Biochemist: The target is a carrier domain-containing protein from Pseudomonas, possibly just one domain of it.

Its sequence is: MVDVVVMKQMIKLEIETVIVAILADKLVVDVDAVTSSARLVEDLGADSLNFLDIALEINCVLGIELPPEGLASIRNVEDLYRVVHQAIAQASV

The starting antibody Fv is: VH: EVQLVESGGGLVQPGRSLRLSCAASGFTFQIYYMNWVRQAPGKGLEWVSGINHFGSTISYADSVQGRFTISRDNGKNSLYLQMNSLRAEDTALYFCAKGLPGSYLPRMFQVWGQGTMVTVSS VL: QSELTQPRSVSGSPGQSVTISCTGSSSNIGETNFVHWYQQHPGKAPKLLISGVSFRPSGVPDRFSGSKSGNTASLTISGLQAEDEADYYCQSYDYSLLTSVFGTGTDVTVL

Structure prediction before any mutation:
Amino acid sequence: MVDVVVMKQMIKLEIETVIVAILADKLVVDVDAVTSSARLVEDLGADSLNFLDIALEINCVLGIELPPEGLASIRNVEDLYRVVHQAIAQASV
Amino acid sequence: EVQLVESGGGLVQPGRSLRLSCAASGFTFQIYYMNWVRQAPGKGLEWVSGINHFGSTISYADSVQGRFTISRDNGKNSLYLQMNSLRAEDTALYFCAKGLPGSYLPRMFQVWGQGTMVTVSS
Amino acid sequence: QSELTQPRSVSGSPGQSVTISCTGSSSNIGETNFVHWYQQHPGKAPKLLISGVSFRPSGVPDRFSGSKSGNTASLTISGLQAEDEADYYCQSYDYSLLTSVFGTGTDVTVL
């Protein structure tokens, strides 16, 4: 049987792959450009309409609701991962 | 609007082959995990097969492993299921289903087509 | 292929609440598994109703709610309406079998 800790790590990496696919699609950038340190506005060219569209898609495909206060703190891809993982943890309780 | 339209079903004898197609529109097909799900008459849902967005990871239910082959053509926004060595128990309505973007696993099914009927009978 | 266990049928009068259970194992409805729900009206394709245990996609009325405890997920329909008469399926990914698994399905009847 796969250990629960290993399963949680595998799920985390897959969720981040889903986020990268959404970012690359909505921002029309190469998946390779979507690094964890990439800034959504400065590096990936996101505007406020892009960000809303991305958040709505994430909510739907991952089955979560991203909190508005968390969204305001997002500057780069790693921030988005953190906010998404926090929302998933709350939905899992 | 997202649409999935299946075709290629029909009546065939056991041991014969059929090829199902699913034409996708209204979304960026090439980033989504895609699935076939079937439903025998009067029965529940059974996942059959899935394929990740660029075709490198493919999965099959045990009941069809070795007989069915899933494939996709991202240039044509199309998903396929080649069904060989068909058996009576393969009789079902076959649905094309859109999964998660960027995923390698059949985790959930966002949008479904209306299905194409496959009947395997002597 | 393994299936998640659901009651064969449930019924309620308009305005009442009904709850559909979906029971699995630690490999498919465990600590880390999301459980999704689909509604299927007669002669129609399934429609995603609840994703990730409790999320309602756009267009799904708020009378539908989902939860999970232990190895059991639950779908509750509060304020039951005639159009809620349909079959309901739960679904998850099984990490042991490496396959997606559906529940046995529940026929909801509005009296």

Where is the site?

Structural biologist: On a largely helical surface, where hydrophobic residues such as I11, V18, V61 and I88 lie among the charged K8, E14 and D25. All structures and binding effects here are computed estimates, with no experimental test behind them. Antibody residues carry VH or VL and are numbered sequentially along each chain; unlabelled residues are the target's.

Biochemist: The first trial is Y to N at position 104 of VH, in CDR-H3, where tyrosine only grazes E14. What happens?

Structural biologist: It ranks higher and becomes the incumbent, the design that subsequent replacements build on. Asparagine also just grazes E14, but VH M108 now packs against V61 and VL E31 against K8. The smaller residue may let neighbouring loops settle.

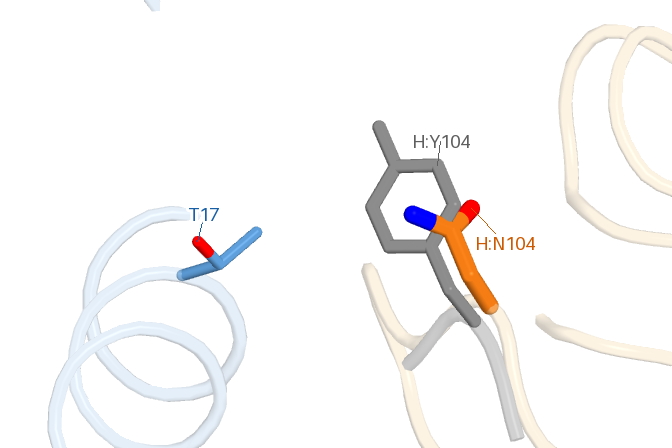
Y to N at VH position 104 near T17, with the old side chain gray, the new one orange and target residues blue. Each close-up shows one of several predicted models, with close polar atoms joined by dashes; the description keeps to bonds found in a majority of the models.

Biochemist: What about R to H at VH position 107, with S to M at VL position 96? The arginine forms a salt bridge with E14; the serine has no steady partner.

Structural biologist: The pair is expected to reduce affinity. Histidine hardly reaches E14, methionine meets M1, and VH Q110 leaves V61. Neither replacement can be blamed individually.

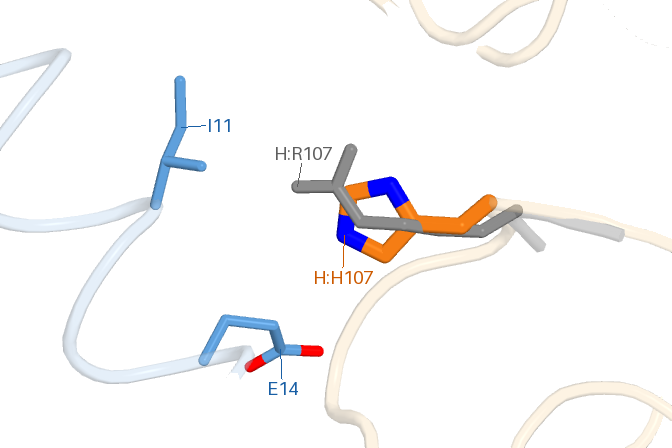
R to H at VH position 107, with I11 and E14.

Biochemist: Next come L to I at VH position 105, which brushes E14, and F to L at VL position 34, which rests on I88.

Structural biologist: This variant ranks lower. Isoleucine still brushes E14, the new leucine only skims L62, and VH R107 loses its salt bridge. Leucine may be too short to stand in for the ring, though the pairing obscures the cause.

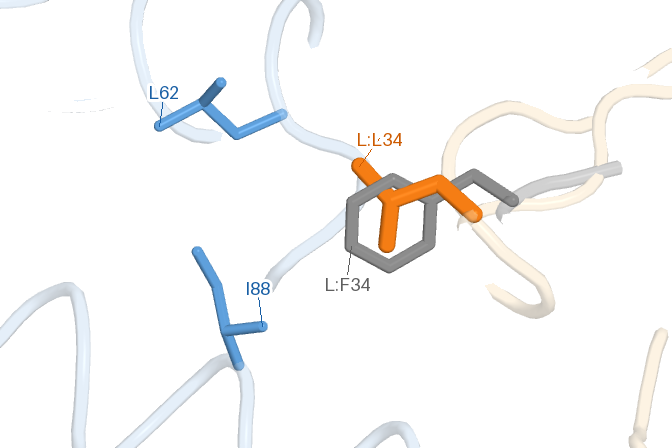
F to L at VL position 34, with L62 and I88.

Biochemist: And F to N at VL position 55? That CDR-L2 ring lies across N59, C60 and the loop from G63 to E65.

Structural biologist: By the model, it is less likely to bind. Asparagine keeps the G63 contact and hydrogen bonds to E65 and the I64 backbone. Those bonds apparently cannot repay the loss of broad packing.

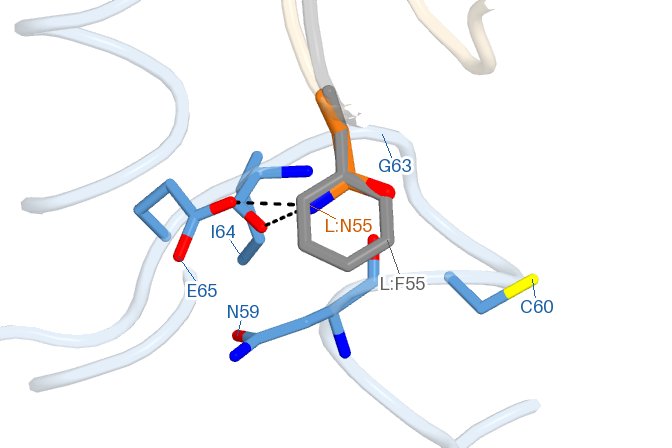
F to N at VL position 55, with N59, C60 and G63 to E65.

Biochemist: How does Y to T at VL position 95 fare? This CDR-L3 tyrosine sits against M7 and I11.

Structural biologist: It ranks about level, so the incumbent stays. Threonine makes only glancing contact with M7, and some CDR-H3 packing disappears too. The ring seems dispensable despite its contacts.

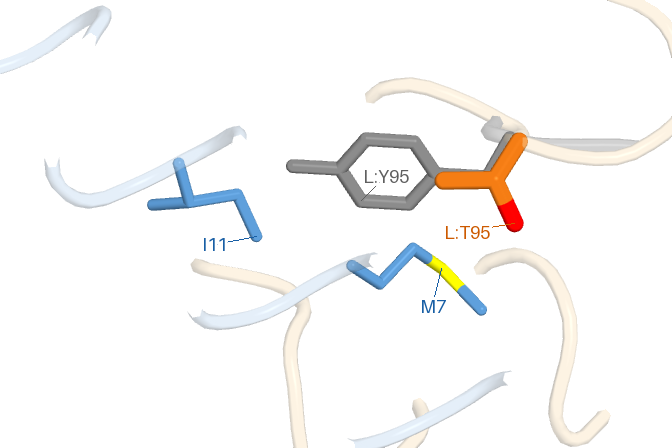
Y to T at VL position 95, with M7 and I11.

Biochemist: Back at VH position 104, where asparagine grazes E14, what does N to T do?

Structural biologist: It is expected to reduce affinity. Threonine touches E14 just as faintly, so the contacts offer no explanation. Its branching near the backbone might suit the loop less well.

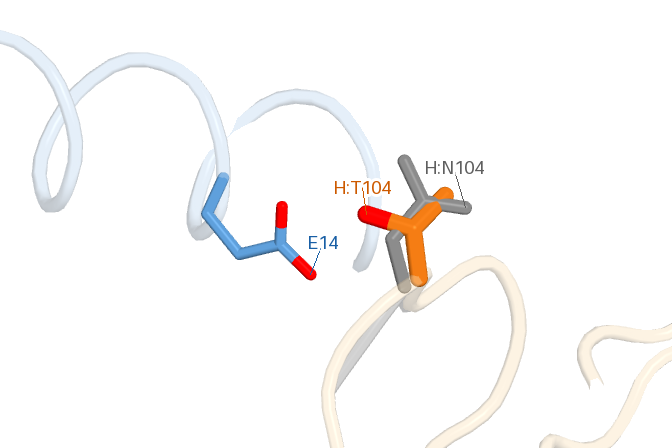
N to T at VH position 104, beside E14.

Biochemist: What of F to M at VL position 55, the ring spanning N59, C60 and the adjoining loop?

Structural biologist: That ranks far lower. No reliable binding arrangement emerges, so new contacts cannot be described. Methionine is hydrophobic too, which suggests that the flat, rigid shape of a ring matters here.

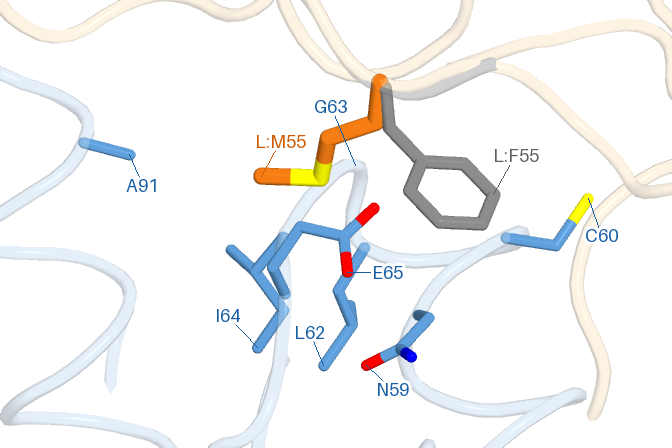
F to M at VL position 55, overlaid on the earlier design's pose, near N59, C60 and L62 to E65.

Biochemist: This trial combines L to I at VH position 100 with S to Y at VH position 103. The leucine contacts V61, and the serine hydrogen bonds to E14.

Structural biologist: Binding becomes less likely, by the model. Isoleucine retains V61, while tyrosine lies against E14 without the hydrogen bond, and VH P101 trades V18 for A21. Losing that bond is a plausible cause, but either replacement could contribute.

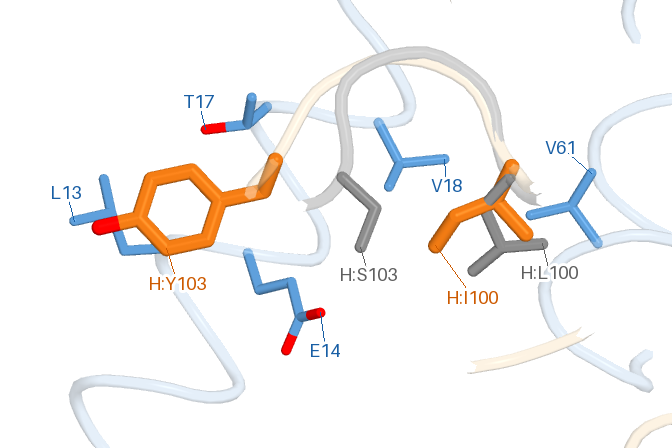
S to Y at VH position 103 and L to I at VH position 100, with E14, T17, V18 and V61.

Biochemist: Suppose S to N at VH position 103 accompanies Y to K at VL position 95, changing the partner of E14 and the ring against M7 and I11?

Structural biologist: The model makes this far less likely to bind, and cannot place it with confidence. Asparagine may misfit the serine's space, or lysine may bring charge against a hydrophobic patch; the trial cannot separate these.

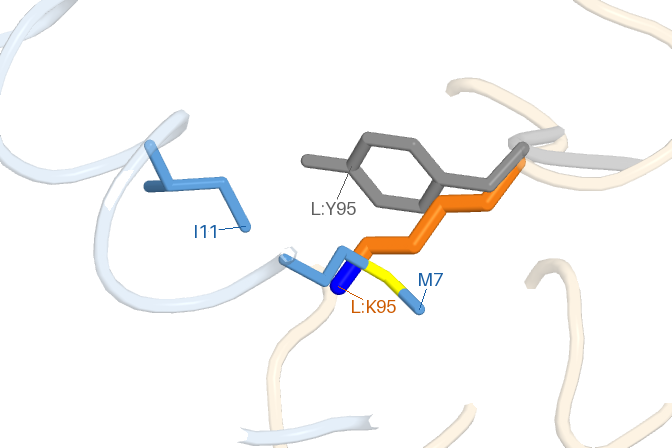
Y to K at VL position 95, overlaid on the earlier design's pose, with M7 and I11.

Biochemist: And F to W at VL position 55, over that same patch around C60 and G63?

Structural biologist: Expected affinity is essentially unchanged, and the incumbent keeps phenylalanine. Tryptophan covers N59, C60, G63 and E65, though not I64. Another aromatic face can apparently do much the same job.

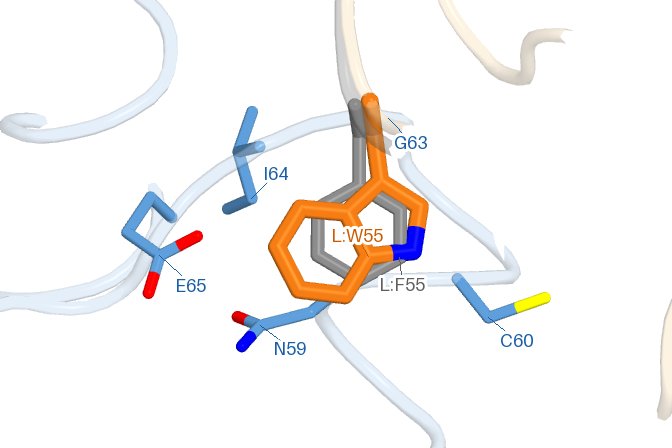
F to W at VL position 55, with N59, C60 and G63 to E65.

Biochemist: In CDR-H1, isoleucine leans on D25. What follows from I to G at VH position 31?

Structural biologist: The design ranks lower. Glycine makes no lasting target contact. Removing the side chain probably costs useful packing and may also loosen the loop.

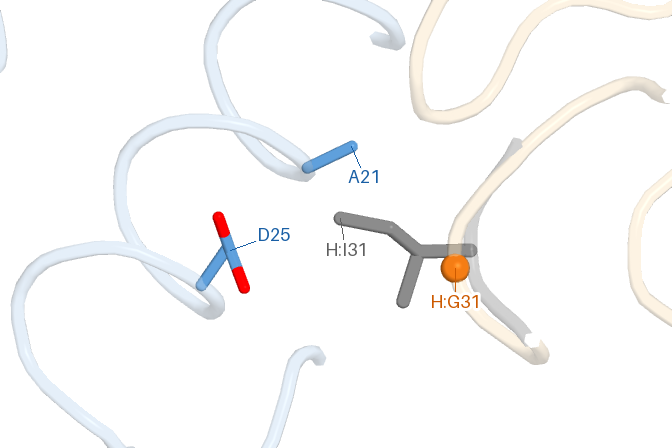
I to G at VH position 31, with A21 and D25.

Biochemist: Now take F to D at VH position 54 and M to Q at VH position 108. This CDR-H2 phenylalanine has no steady target contact, while the methionine touches V61.

Structural biologist: Together they are expected to enhance affinity, and both enter the incumbent. Glutamine hydrogen bonds to the V61 backbone, while aspartate finds no steady partner. VL Y95 gains V2 and M10, although some packing elsewhere is lost. The new bond may help, as might exchanging an unengaged ring for a polar group, but the credit cannot be divided.

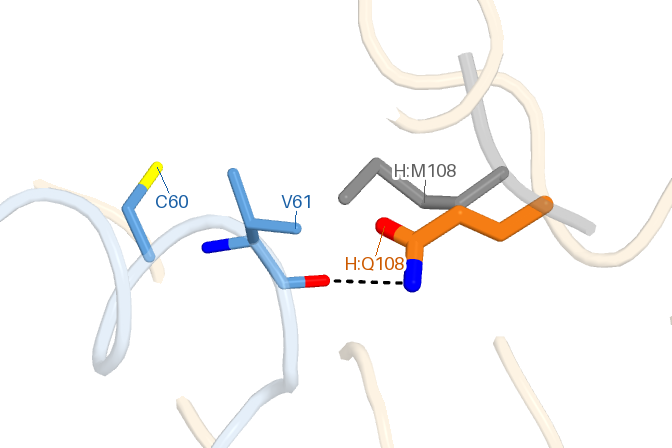
M to Q at VH position 108, with C60 and V61.

Biochemist: On that incumbent, what does S to Y at VH position 103 do alone, where serine bonds to E14?

Structural biologist: It ranks far lower, with no dependable pose to inspect. Tyrosine alone is therefore unfavourable in this background. I infer that the position needs a small hydrogen bond donor.

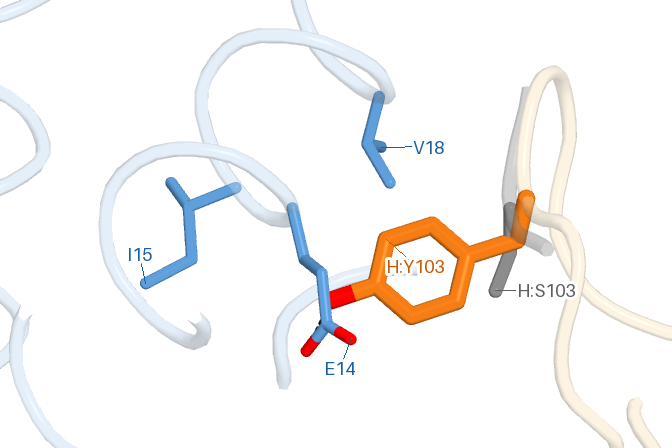
S to Y at VH position 103, with E14, I15 and V18.

Biochemist: What about F to N at VL position 55 in this background? The ring still covers N59, C60 and G63 to E65.

Structural biologist: It is expected to reduce affinity sharply. Asparagine contacts only G63, without its earlier hydrogen bonds, and the antibody shifts. VH T28 loses packing against D25, and VL Y95 against V2 and M10, suggesting that the ring helps position the whole Fv.

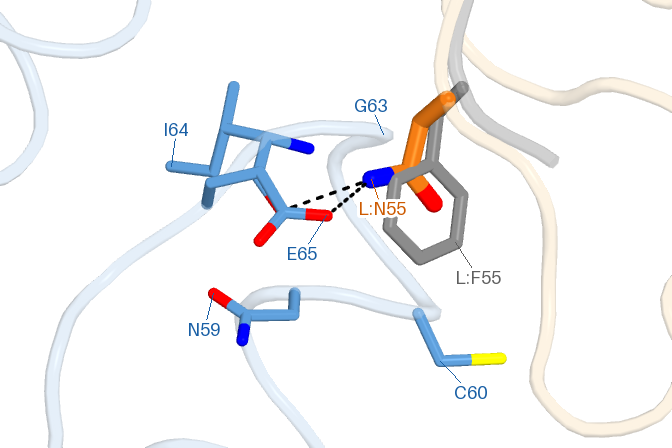
F to N at VL position 55, beside N59, C60 and G63 to E65.

Biochemist: Then there is R to L at VH position 107, where arginine both packs against E14 and forms a salt bridge with it.

Structural biologist: This is more likely to bind, by the model, and becomes the incumbent. Leucine scarcely meets E14, but VL N33 gains M7, and VL S96 takes over V2 from VL Y95. The salt bridge is evidently dispensable, perhaps because burying charges offsets their attraction. The earlier histidine came with another replacement, so it is no clean comparison.

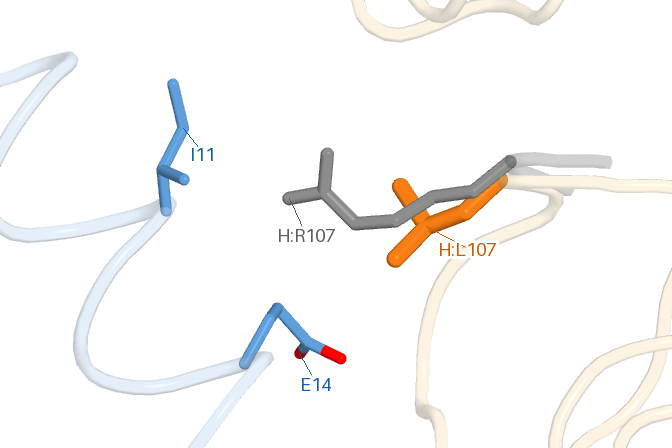
R to L at VH position 107, with I11 and E14.

Biochemist: How does F to L at VL position 34 fare by itself? This CDR-L1 ring now contacts both I15 and I88.

Structural biologist: It ranks lower. Leucine loses I15 and only skims L62 and I88, and VL N33 leaves M7. New contacts elsewhere, including VL K68 with S92, apparently cannot compensate. As the earlier pair hinted, this hydrophobic patch seems to need the ring's reach.

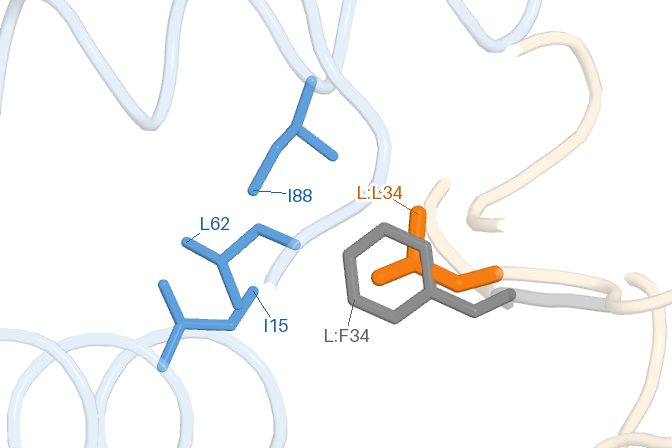
F to L at VL position 34, with I15, L62 and I88.

Biochemist: And L to M at VH position 105, where leucine now rests against E14?

Structural biologist: The ranking is about the same, so leucine stays. Methionine also packs against E14, while VL S96 loses V2. Either hydrophobic side chain seems adequate.

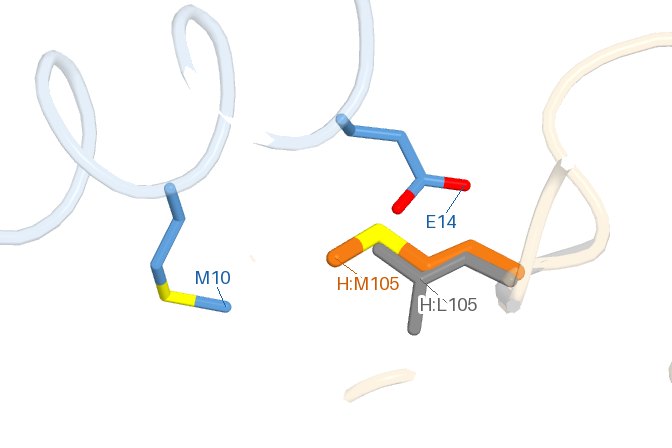
L to M at VH position 105, with M10 and E14.

Biochemist: Which design is best overall?

Structural biologist: The one carrying four VH replacements: F to D at position 54, Y to N at position 104, R to L at position 107 and M to Q at position 108. It ranks far higher than the start, and its interface is confidently predicted.

Its sequence is: VH: EVQLVESGGGLVQPGRSLRLSCAASGFTFQIYYMNWVRQAPGKGLEWVSGINHDGSTISYADSVQGRFTISRDNGKNSLYLQMNSLRAEDTALYFCAKGLPGSNLPLQFQVWGQGTMVTVSS VL: QSELTQPRSVSGSPGQSVTISCTGSSSNIGETNFVHWYQQHPGKAPKLLISGVSFRPSGVPDRFSGSKSGNTASLTISGLQAEDEADYYCQSYDYSLLTSVFGTGTDVTVL

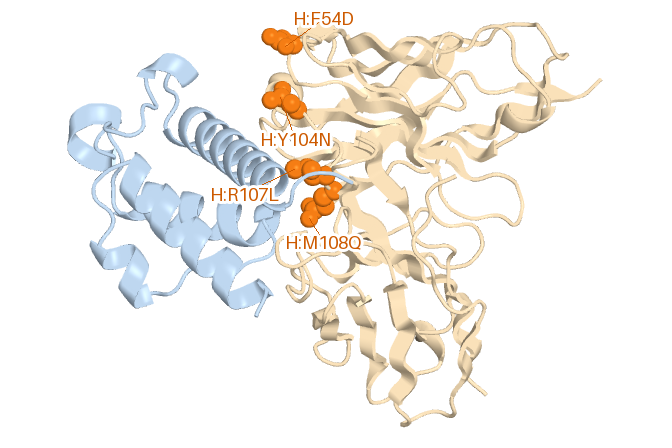
The whole final complex, with the target pale blue, the binder pale orange and side chains that differ from the start as orange spheres.

Biochemist: So what does this target want from a binder?

Structural biologist: The predictions favor an aromatic face at VL position 55 over N59, C60 and the adjoining loop, and phenylalanine at VL position 34 against I15 and I88. They also favor a small serine at VH position 103 bonding to E14, and VH I31 packing against D25. VH P101 covers V18, I22 and V61, and VL E31 pairs with K8, though no trial tests either.

In CDR-H3, the model prefers asparagine at VH position 104, whose backbone bonds to E14 in the final complex, and leucine over arginine at VH position 107. VH D54 and VH Q108 are supported only as a pair. VL position 95 tolerates threonine, and VH position 105 methionine. The predictions argue against giving up the rings at VL positions 34 and 55, putting bulk at VH position 103, or stripping the side chain from VH position 31.